A binder for this site on a DinB family protein from Bacteroidota faces a mixed chemical problem. Exposed leucine, phenylalanine, tryptophan and proline side chains lie beside lysines and arginines, so one small protein must cover nonpolar surface while accommodating positive charge. Every structure here is a prediction, and every judgment about binding is inferred from those models without measurement.

Target sequence: MNKIKIIKKLTENYSLFSDYIHSLSKEEYMFSYIDKWTAGQQLDHIYRSTKPLARILLLPKFILKWLFGVANRPSKSYEDLVKKYHSKLAEGGRASGPFVPNTKTTNENLKLQNKIQCVLDQLIKSIQKYSEQEIDQLILPHPLLGKITLREMLYFTIYHVEHHHQLTKNNLSFHN

Starting binder: NKKKEEKIQKLADKIEEILKNSKKLTEKEIDKIAKLLKKALKVIFDDDDDDDDDEVEKHLMQFVAMELEAAKKAAKKQ

In silico complex, binder last:
Amino acid sequence: MNKIKIIKKLTENYSLFSDYIHSLSKEEYMFSYIDKWTAGQQLDHIYRSTKPLARILLLPKFILKWLFGVANRPSKSYEDLVKKYHSKLAEGGRASGPFVPNTKTTNENLKLQNKIQCVLDQLIKSIQKYSEQEIDQLILPHPLLGKITLREMLYFTIYHVEHHHQLTKNNLSFHN
Amino acid sequence: NKKKEEKIQKLADKIEEILKNSKKLTEKEIDKIAKLLKKALKVIFDDDDDDDDDEVEKHLMQFVAMELEAAKKAAKKQ
């Protein structure tokens, strides 16, 4: 998947999730089946997961390459990265630390969606500064997947939104 | 804003100067880079929004600190 398709998929998946959450009533937004995350918590988790990537890529490339090194292997395909993510979840991997959404959140839906859009726009601008080769060359730490290429991190970001969008739908399937 | 980009670039220029002038970084040079990088990260995470999430920033800073410590250990073995 090249840069153009990555940006398209990011935009599509974030818009689909944002539109879905925006369509919810206040009751649906706050609903939790048993110990599942609310829609608001899912949205907050996506924000917390997107922000560090968008922010670290504001640093110049030579600093990131010096700090984290460069890739010693080709990037995985999108499908193989998704398989690795599910494998890590099956081993008991879960969101931890700062990526767990705030349980006290009364964050307004629109305010949180605006924050997500801002960091997504920033991420897209950063992607445009990288060549296709540089996207495969730069490595970044992922809390669950370890050190992966920027291309693989972007594949994760695309899929992660879709995954948590589906989790939100699954939780709300018990609302009625 | 544009001021944040200028601050990041100025700090990055100082880091680049250190990297260009040394083929084998000393512990002191890595400490100087660490201070400059910490300042740059503070600018990067400085939001006007009061809902800023310090926990995400702290977590990333911990990862950066681990990489800097590894670089210092490598320099000490030289």
């Amino acid at each position: 998947m090249n840069k153009i398709k990555i940006i398209k998929k990011l935009t599509e998946n974030y818009s689909l999730f944002s539109d879905y959450i925006h369509s919810l009533s206040k009751e649906e937004y706050m609903f939790s089946y048993i110990d599942k995350w609310t829609a608001g918590q899912q949205l907050d988790h996506i924000y917390r997961s997107t922000k560090p990537l968008a922010r670290i890529l504001l640093l110049p490339k030579f600093i990131l390459k010096w700090l984290f090194g460069v890739a010693n292997r080709p990037s995985k395909s999108y499908e193989d990265l998704v398989k690795k993510y599910h494998s890590k979840l099956a081993e008991g991997g879960r969101a931890s630390g700062p990526f767990v959404p705030n349980t006290k959140t009364t964050n307004e839906n629109l305010k949180l969606q605006n924050k997500i859009q801002c960091v997504l726009d920033q991420l897209i601008k950063s992607i445009q500064k990288y060549s296709e080769q540089e996207i495969d060359q730069l490595i970044l730490p992922h809390p669950l997947l370890g050190k992966i290429t920027l291309r693989e991190m972007l594949y994760f970001t695309i899929y992660h939104v879709e995954h948590h969008h589906q989790l939100t739908k699954n939780n709300l399937s018990f609302h009625n | 804003n544009k001021k944040k980009e200028e601050k990041i670039q100025k700090l990055a220029d100082k880091i680049e100067e250190i990297l260009k002038n040394s083929k084998k970084l000393t512990e002191k040079e890595i400490d100087k880079i660490a201070k400059l990088l910490k300042k740059a990260l503070k600018v990067i995470f400085d939001d006007d929004d009061d809902d800023d999430d310090d926990e995400v920033e702290k977590h990333l800073m911990q990862f950066v600190a681990m990489e800097l410590e590894a670089a210092k250990k490598a320099a000490k073995k030289q």

The 78-residue binder has three helices, with an aspartate-rich loop between the second and third. Each variant is compared with the working design, the best so far, which is initially the starting binder. Replacements always refer to binder positions.

## Variant 1: positions 59 and 64

H to G at position 59 and V to A at position 64 give a variant that ranks far lower. Both shorten side chains on helix 3. The histidine lay against the target's P98 and F99, whereas glycine holds no lasting contact, and alanine only grazes the target's L67, which valine covered. Lost nonpolar contact is a likely cause, perhaps compounded by glycine's tendency to loosen helices.

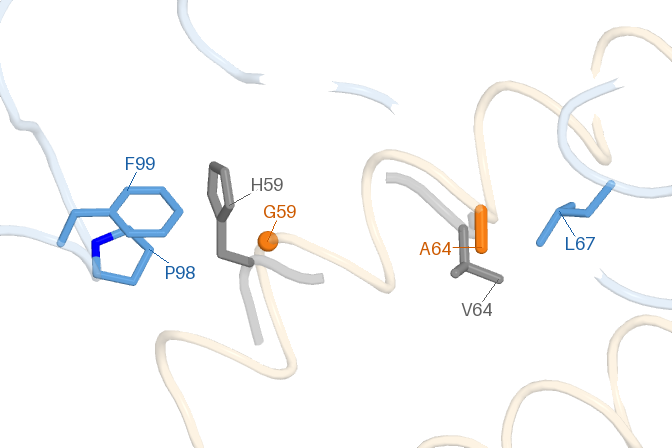
H to G at position 59 and V to A at position 64, with old side chains in gray, new ones in orange, and the target's L67, P98 and F99 in blue. Here and below, any dashes link polar atoms that lie close in one sampled model; the text goes by what most predictions agree on, which may be fewer bonds.

## Variant 2: positions 47 and 56

With D to Y at position 47 and V to F at position 56, the protein is expected to be a weaker binder. Tyrosine rests on the target's R55 and L58 but gives up the aspartate's salt bridges to K51 and R55. Phenylalanine keeps the valine's target partners, R48, P52 and P98, and adds K51. The added bulk may not repay the lost charge pairing.

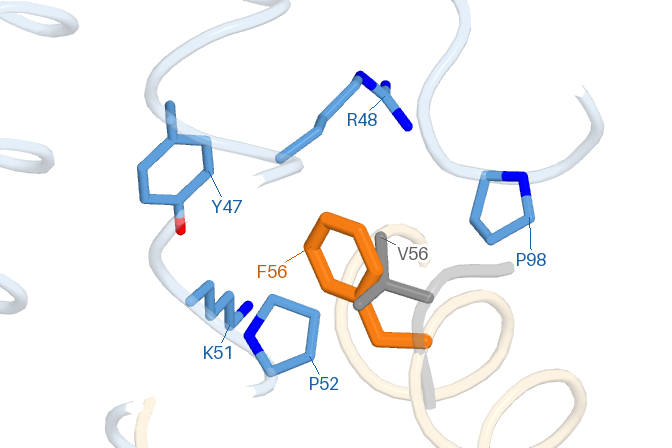
V to F at position 56, beside the target's Y47, R48, K51, P52 and P98.

## Variant 3: positions 15 and 45

This variant carries I to Y at position 15 and F to Y at position 45, and ranks much lower. The isoleucine met the target's I63, and the phenylalanine its K51 and R55. No reliable binding arrangement emerges, so the new contacts cannot be interpreted, and either tyrosine could be responsible.

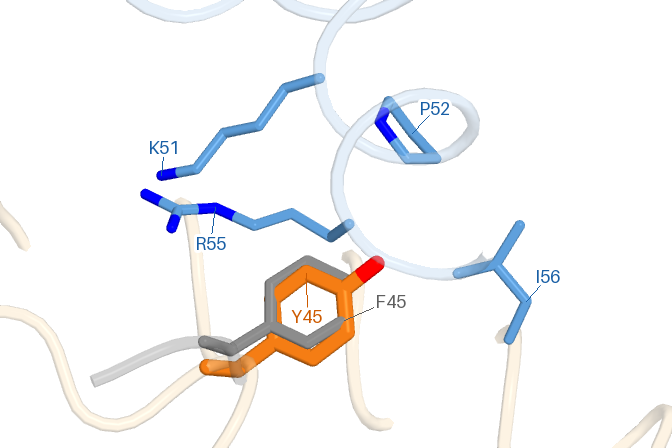
F to Y at position 45, with the target's K51, P52, R55 and I56.

## Variant 4: positions 50 and 76

Replacing D with E at position 50 and K with R at position 76 yields what is expected to be a stronger binder. Both preserve charge, and neither position touches the target steadily before or after. Elsewhere in the loop, the binder's D49 gains a salt bridge to the target's K115, and its D52 a hydrogen bond to the target's Y47. The benefit may therefore be indirect, through a shift in the loop. This becomes the working design.

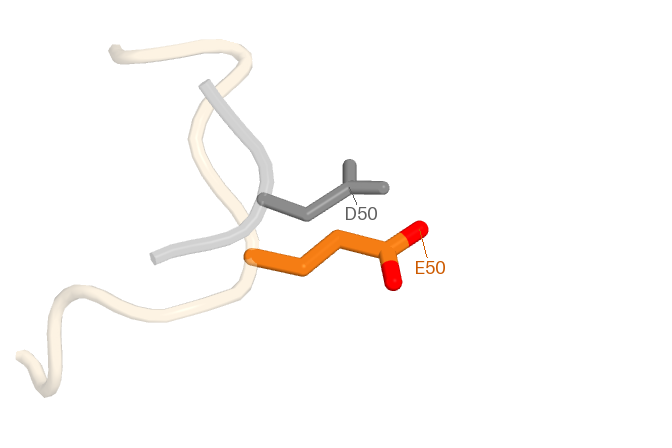
D to E at position 50, with no target residue near enough to be drawn.

## Variant 5: positions 51 and 63

D to L at position 51, with F to W at position 63, leaves the ranking about level. The loop loses a salt bridge to the target's K111, while tryptophan extends the contact with target P141 to H142 and P143. The effects may cancel, or both may be small. Neither replacement is kept.

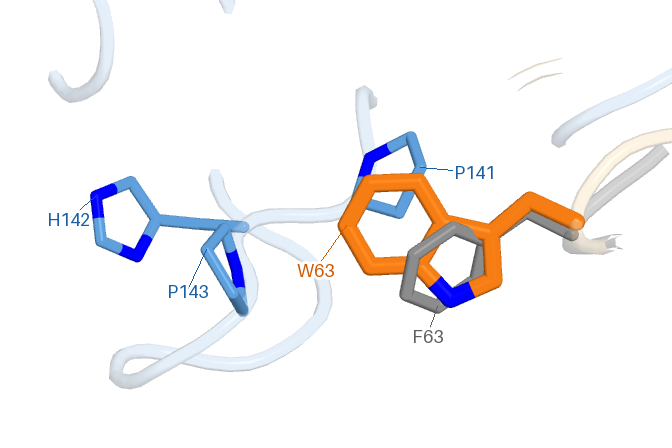
F to W at position 63, next to the target's P141, H142 and P143.

## Variant 6: positions 41 and 55

After L to P at position 41 and E to L at position 55, the variant ranks far lower. The original leucine only brushed the target's I56 and L59, and the glutamate lay against its P98. The new complex is too uncertain to read. Proline lacks a backbone amide hydrogen and could disrupt helix 2, although its effect is not isolated.

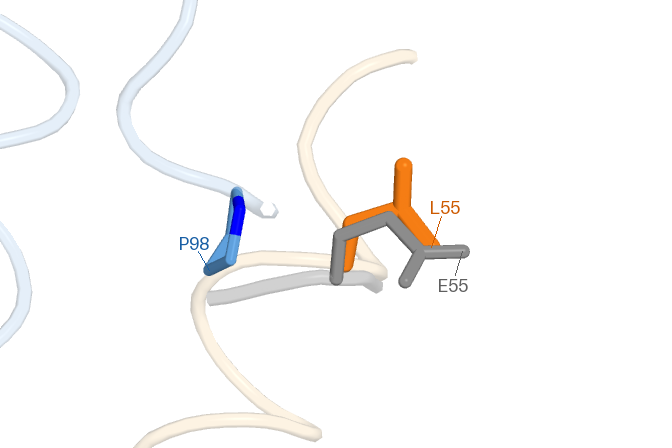
E to L at position 55, near the target's P98.

## Variant 7: positions 49 and 67

D to R at position 49 and E to I at position 67 are expected to make a much weaker binder. Reversing the loop charge removes the salt bridge to the target's K115. The glutamate on helix 3 lay along the target's L67 and F68 and paired with K147; isoleucine retains just a light touch on L67. Loop contacts with the target's K111 and Y47 also disappear.

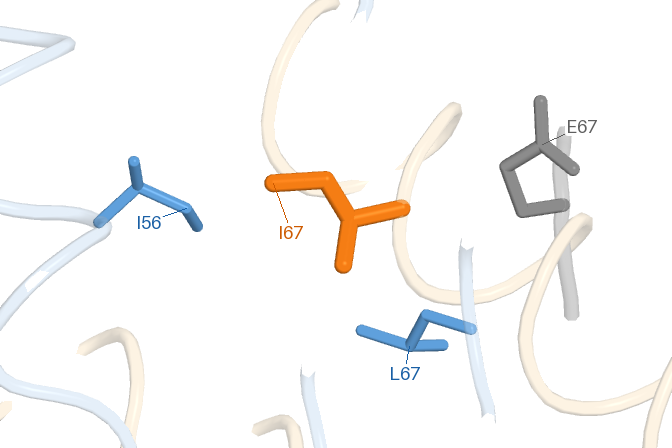
E to I at position 67, with the target's I56 and L67 and the old binder superimposed on the new pose.

## Variant 8: positions 49 and 67 again

The pairing of D to S at position 49 with E to R at position 67 also ranks far lower. Serine makes no stable target contact. Arginine lies against the target's L67 and hydrogen-bonds to its backbone, but cannot pair with K147. This and the previous variant suggest that at least one of these acidic side chains matters greatly, without showing which.

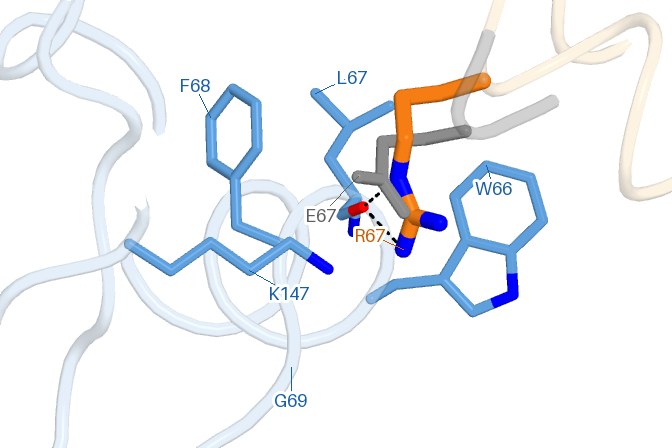
E to R at position 67, among the target's W66, L67, F68, G69 and K147.

## Variant 9: positions 19 and 45

A variant with L to F at position 19 and F to L at position 45 ranks lower. The new ring on helix 1 meets the same target residues as leucine did, F62 and W66. At position 45, leucine retains the target's R55 but loses K51 and P52. Phenylalanine's broad face may cover this patch better.

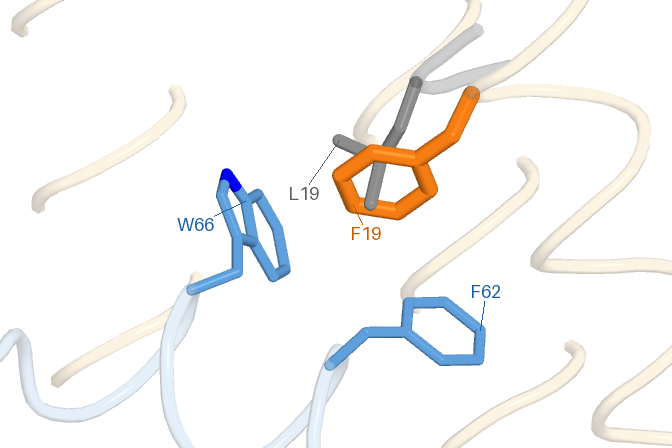
L to F at position 19, beside the target's F62 and W66.

## Variant 10: positions 5 and 16

E to V at position 5 and E to Y at position 16 make little difference to the ranking. Valine loses a marginal contact with the target's K125, and tyrosine lies against its F62, as glutamate did. Offering F62 an aromatic partner brings no evident gain here, and the working design stands.

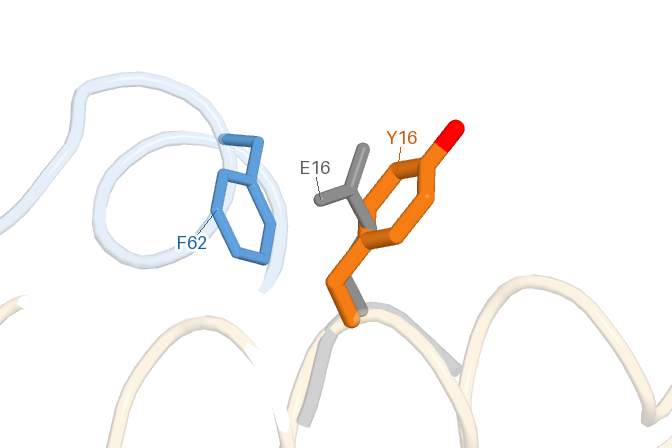
E to Y at position 16, beside the target's F62.

## Variant 11: positions 16 and 59

With E to D at position 16 and H to Y at position 59, the variant ranks about the same. Aspartate still reaches the target's F62, and tyrosine takes over the histidine's contacts with target P98 and F99. Either ring seems able to cover that surface. Neither replacement is carried forward.

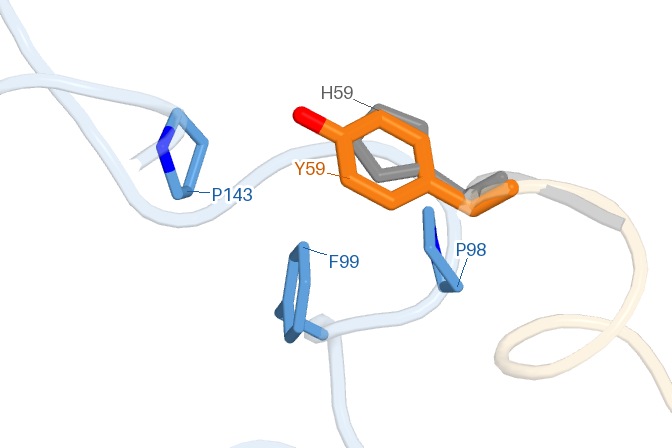
H to Y at position 59, with the target's P98, F99 and P143.

## Variant 12: positions 53 and 63

D to F at position 53 and F to H at position 63 give what is expected to be a weaker binder. The loop trades a salt bridge with the target's R48 for nonpolar contact with its K51, and loses links to K111 and Y47. Histidine still meets the target's P141 but is more polar than phenylalanine. Either change could account for the decline.

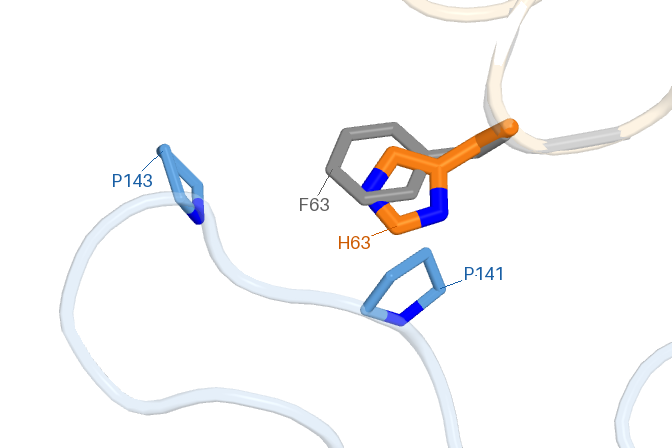
F to H at position 63, near the target's P141 and P143.

## Variant 13: positions 4 and 16

Combining K to E at position 4 with E to F at position 16 lowers the ranking. The lysine sat near the target's like-charged R55, but glutamate forms no lasting pair in its place. Phenylalanine keeps the contact with target F62. These contacts do not explain the result.

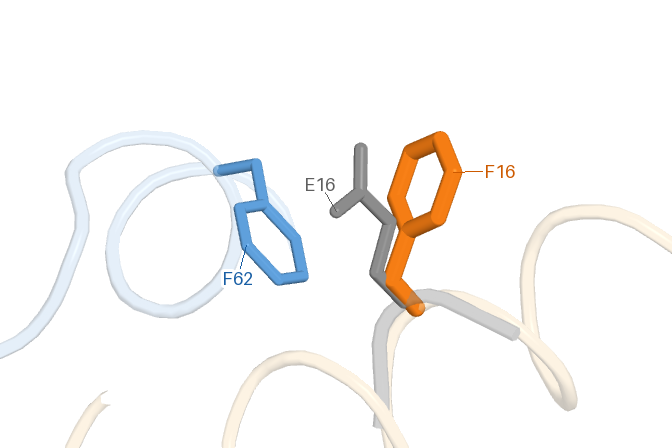
E to F at position 16, against the target's F62.

## Variant 14: positions 15 and 47

For I to L at position 15 and D to E at position 47, the expectation is a much weaker binder. Leucine still touches the target's I63, while glutamate keeps the salt bridge to its K51 but loses R55. Side-chain shape and reach may matter even when chemistry is preserved, though so modest a contact change hardly explains so large a drop.

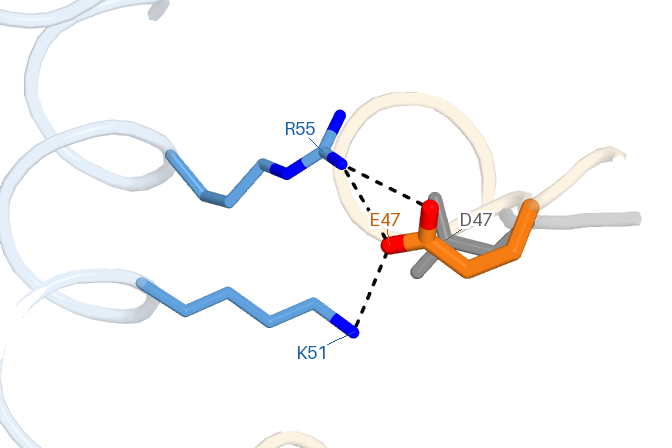
D to E at position 47, with the target's K51 and R55.

## Variant 15: positions 44 and 52

The variant with I to A at position 44 and D to L at position 52 ranks lower. Alanine preserves a backbone hydrogen bond to the target's R55 but loses the isoleucine's packing against R55 and L58. Leucine touches the target's Y47 and R48, yet cannot reproduce the aspartate's hydrogen bond to Y47 or its salt bridges to K51 and K115. Both losses plausibly contribute.

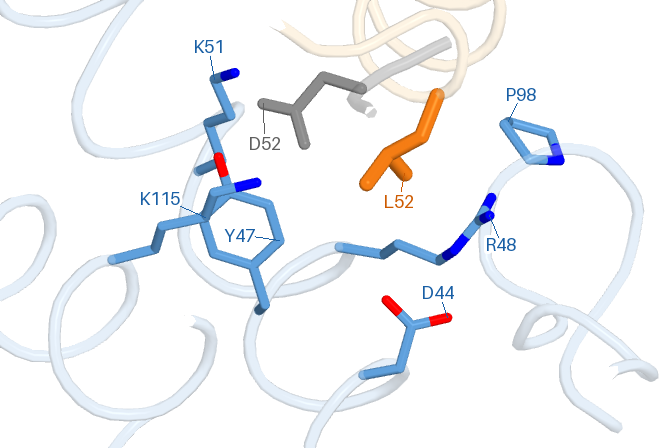
D to L at position 52, among the target's D44, Y47, R48, K51, P98 and K115.

## Variant 16: positions 4 and 47

K to F at position 4, together with D to H at position 47, is expected to give a weaker binder. Phenylalanine removes a positive charge near the target's R55 and settles against its L58. Histidine, however, only skims target R55 and Q122, and the aspartate's salt bridges are gone. Each replacement tried at position 47 loses the pairing with R55, suggesting a shared cause, although none is tested alone.

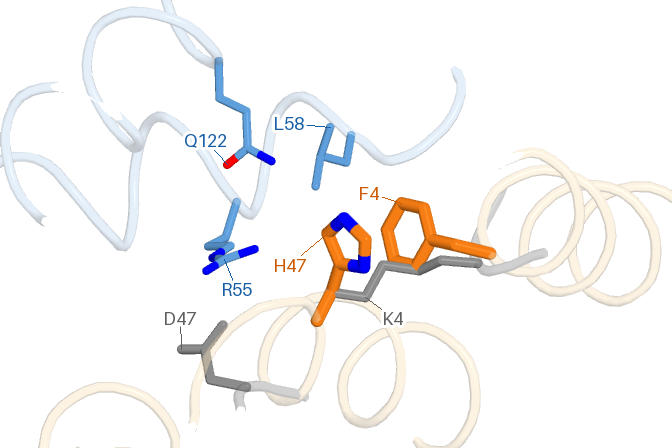
D to H at position 47 and K to F at position 4, with the target's R55, L58 and Q122 and the old binder superimposed on the new pose.

## Variant 17: positions 59 and 63

H to Y at position 59 with F to L at position 63 ranks higher. Tyrosine covers the target's P98 and F99 and now also reaches P52, while leucine keeps the contact with target P141. The same tyrosine brought no gain in variant 11, so the smaller residue one helical turn away may let it settle differently; leucine could also help by itself. Both replacements enter the working design.

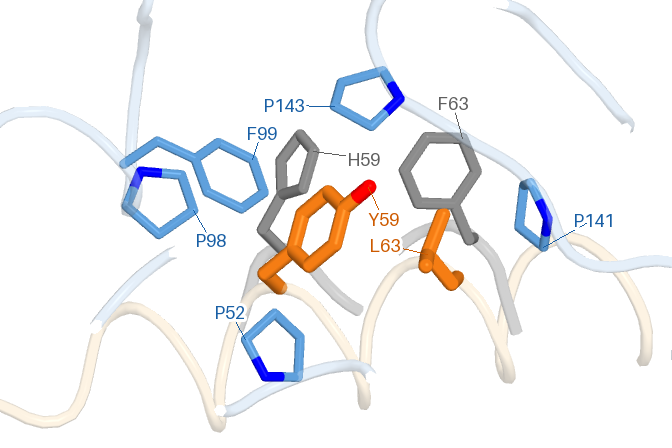
H to Y at position 59 and F to L at position 63, with the target's P52, P98, F99, P141 and P143.

## The resulting design

Variant 17 is the best overall. It ranks above the starting binder, has a confidently predicted interface, and carries E50, Y59, L63 and R76.

Final binder: NKKKEEKIQKLADKIEEILKNSKKLTEKEIDKIAKLLKKALKVIFDDDDEDDDDEVEKYLMQLVAMELEAAKKAARKQ

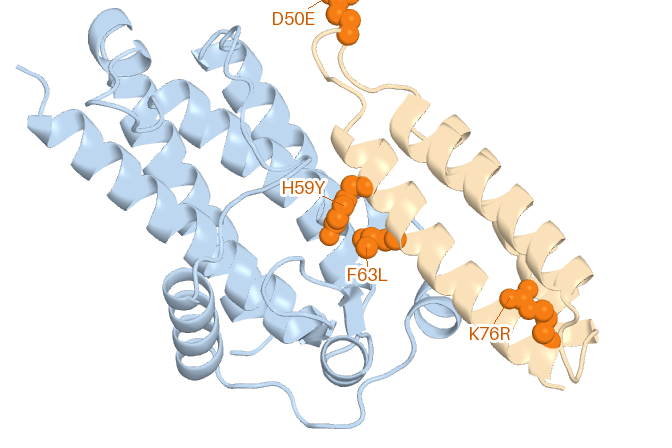
The final complex, with the target in pale blue, the binder in pale orange, and side chains that differ from the start as orange spheres.

## What the predictions favor

Because the replacements come in pairs, preferences at single positions remain inferences. The models favor nonpolar cover for the target's ridge from L58 to F68, supplied by the binder's I15, L19, L25, I33, L37, I44, V64 and L68. They favor keeping the binder's F45 against target K51 and R55, a ring at position 59 over target P98 and F99, and, alongside tyrosine there, leucine at position 63 against target P141.

The basic surface is predicted to suit acidic partners: the binder's D49, D52 and D53 for target K111, K115, K51 and R48, and its E67 for target K147. Aspartate is also preferred at position 47, although the binder's D48 holds the salt bridges to target K51 and R55 in the final model.

The predictions argue against stripping charge from these positions, cutting packing side chains back to glycine or alanine, or putting proline into helix 2. Extra aromatic bulk brings no dependable gain, and even a conservative replacement may be costly.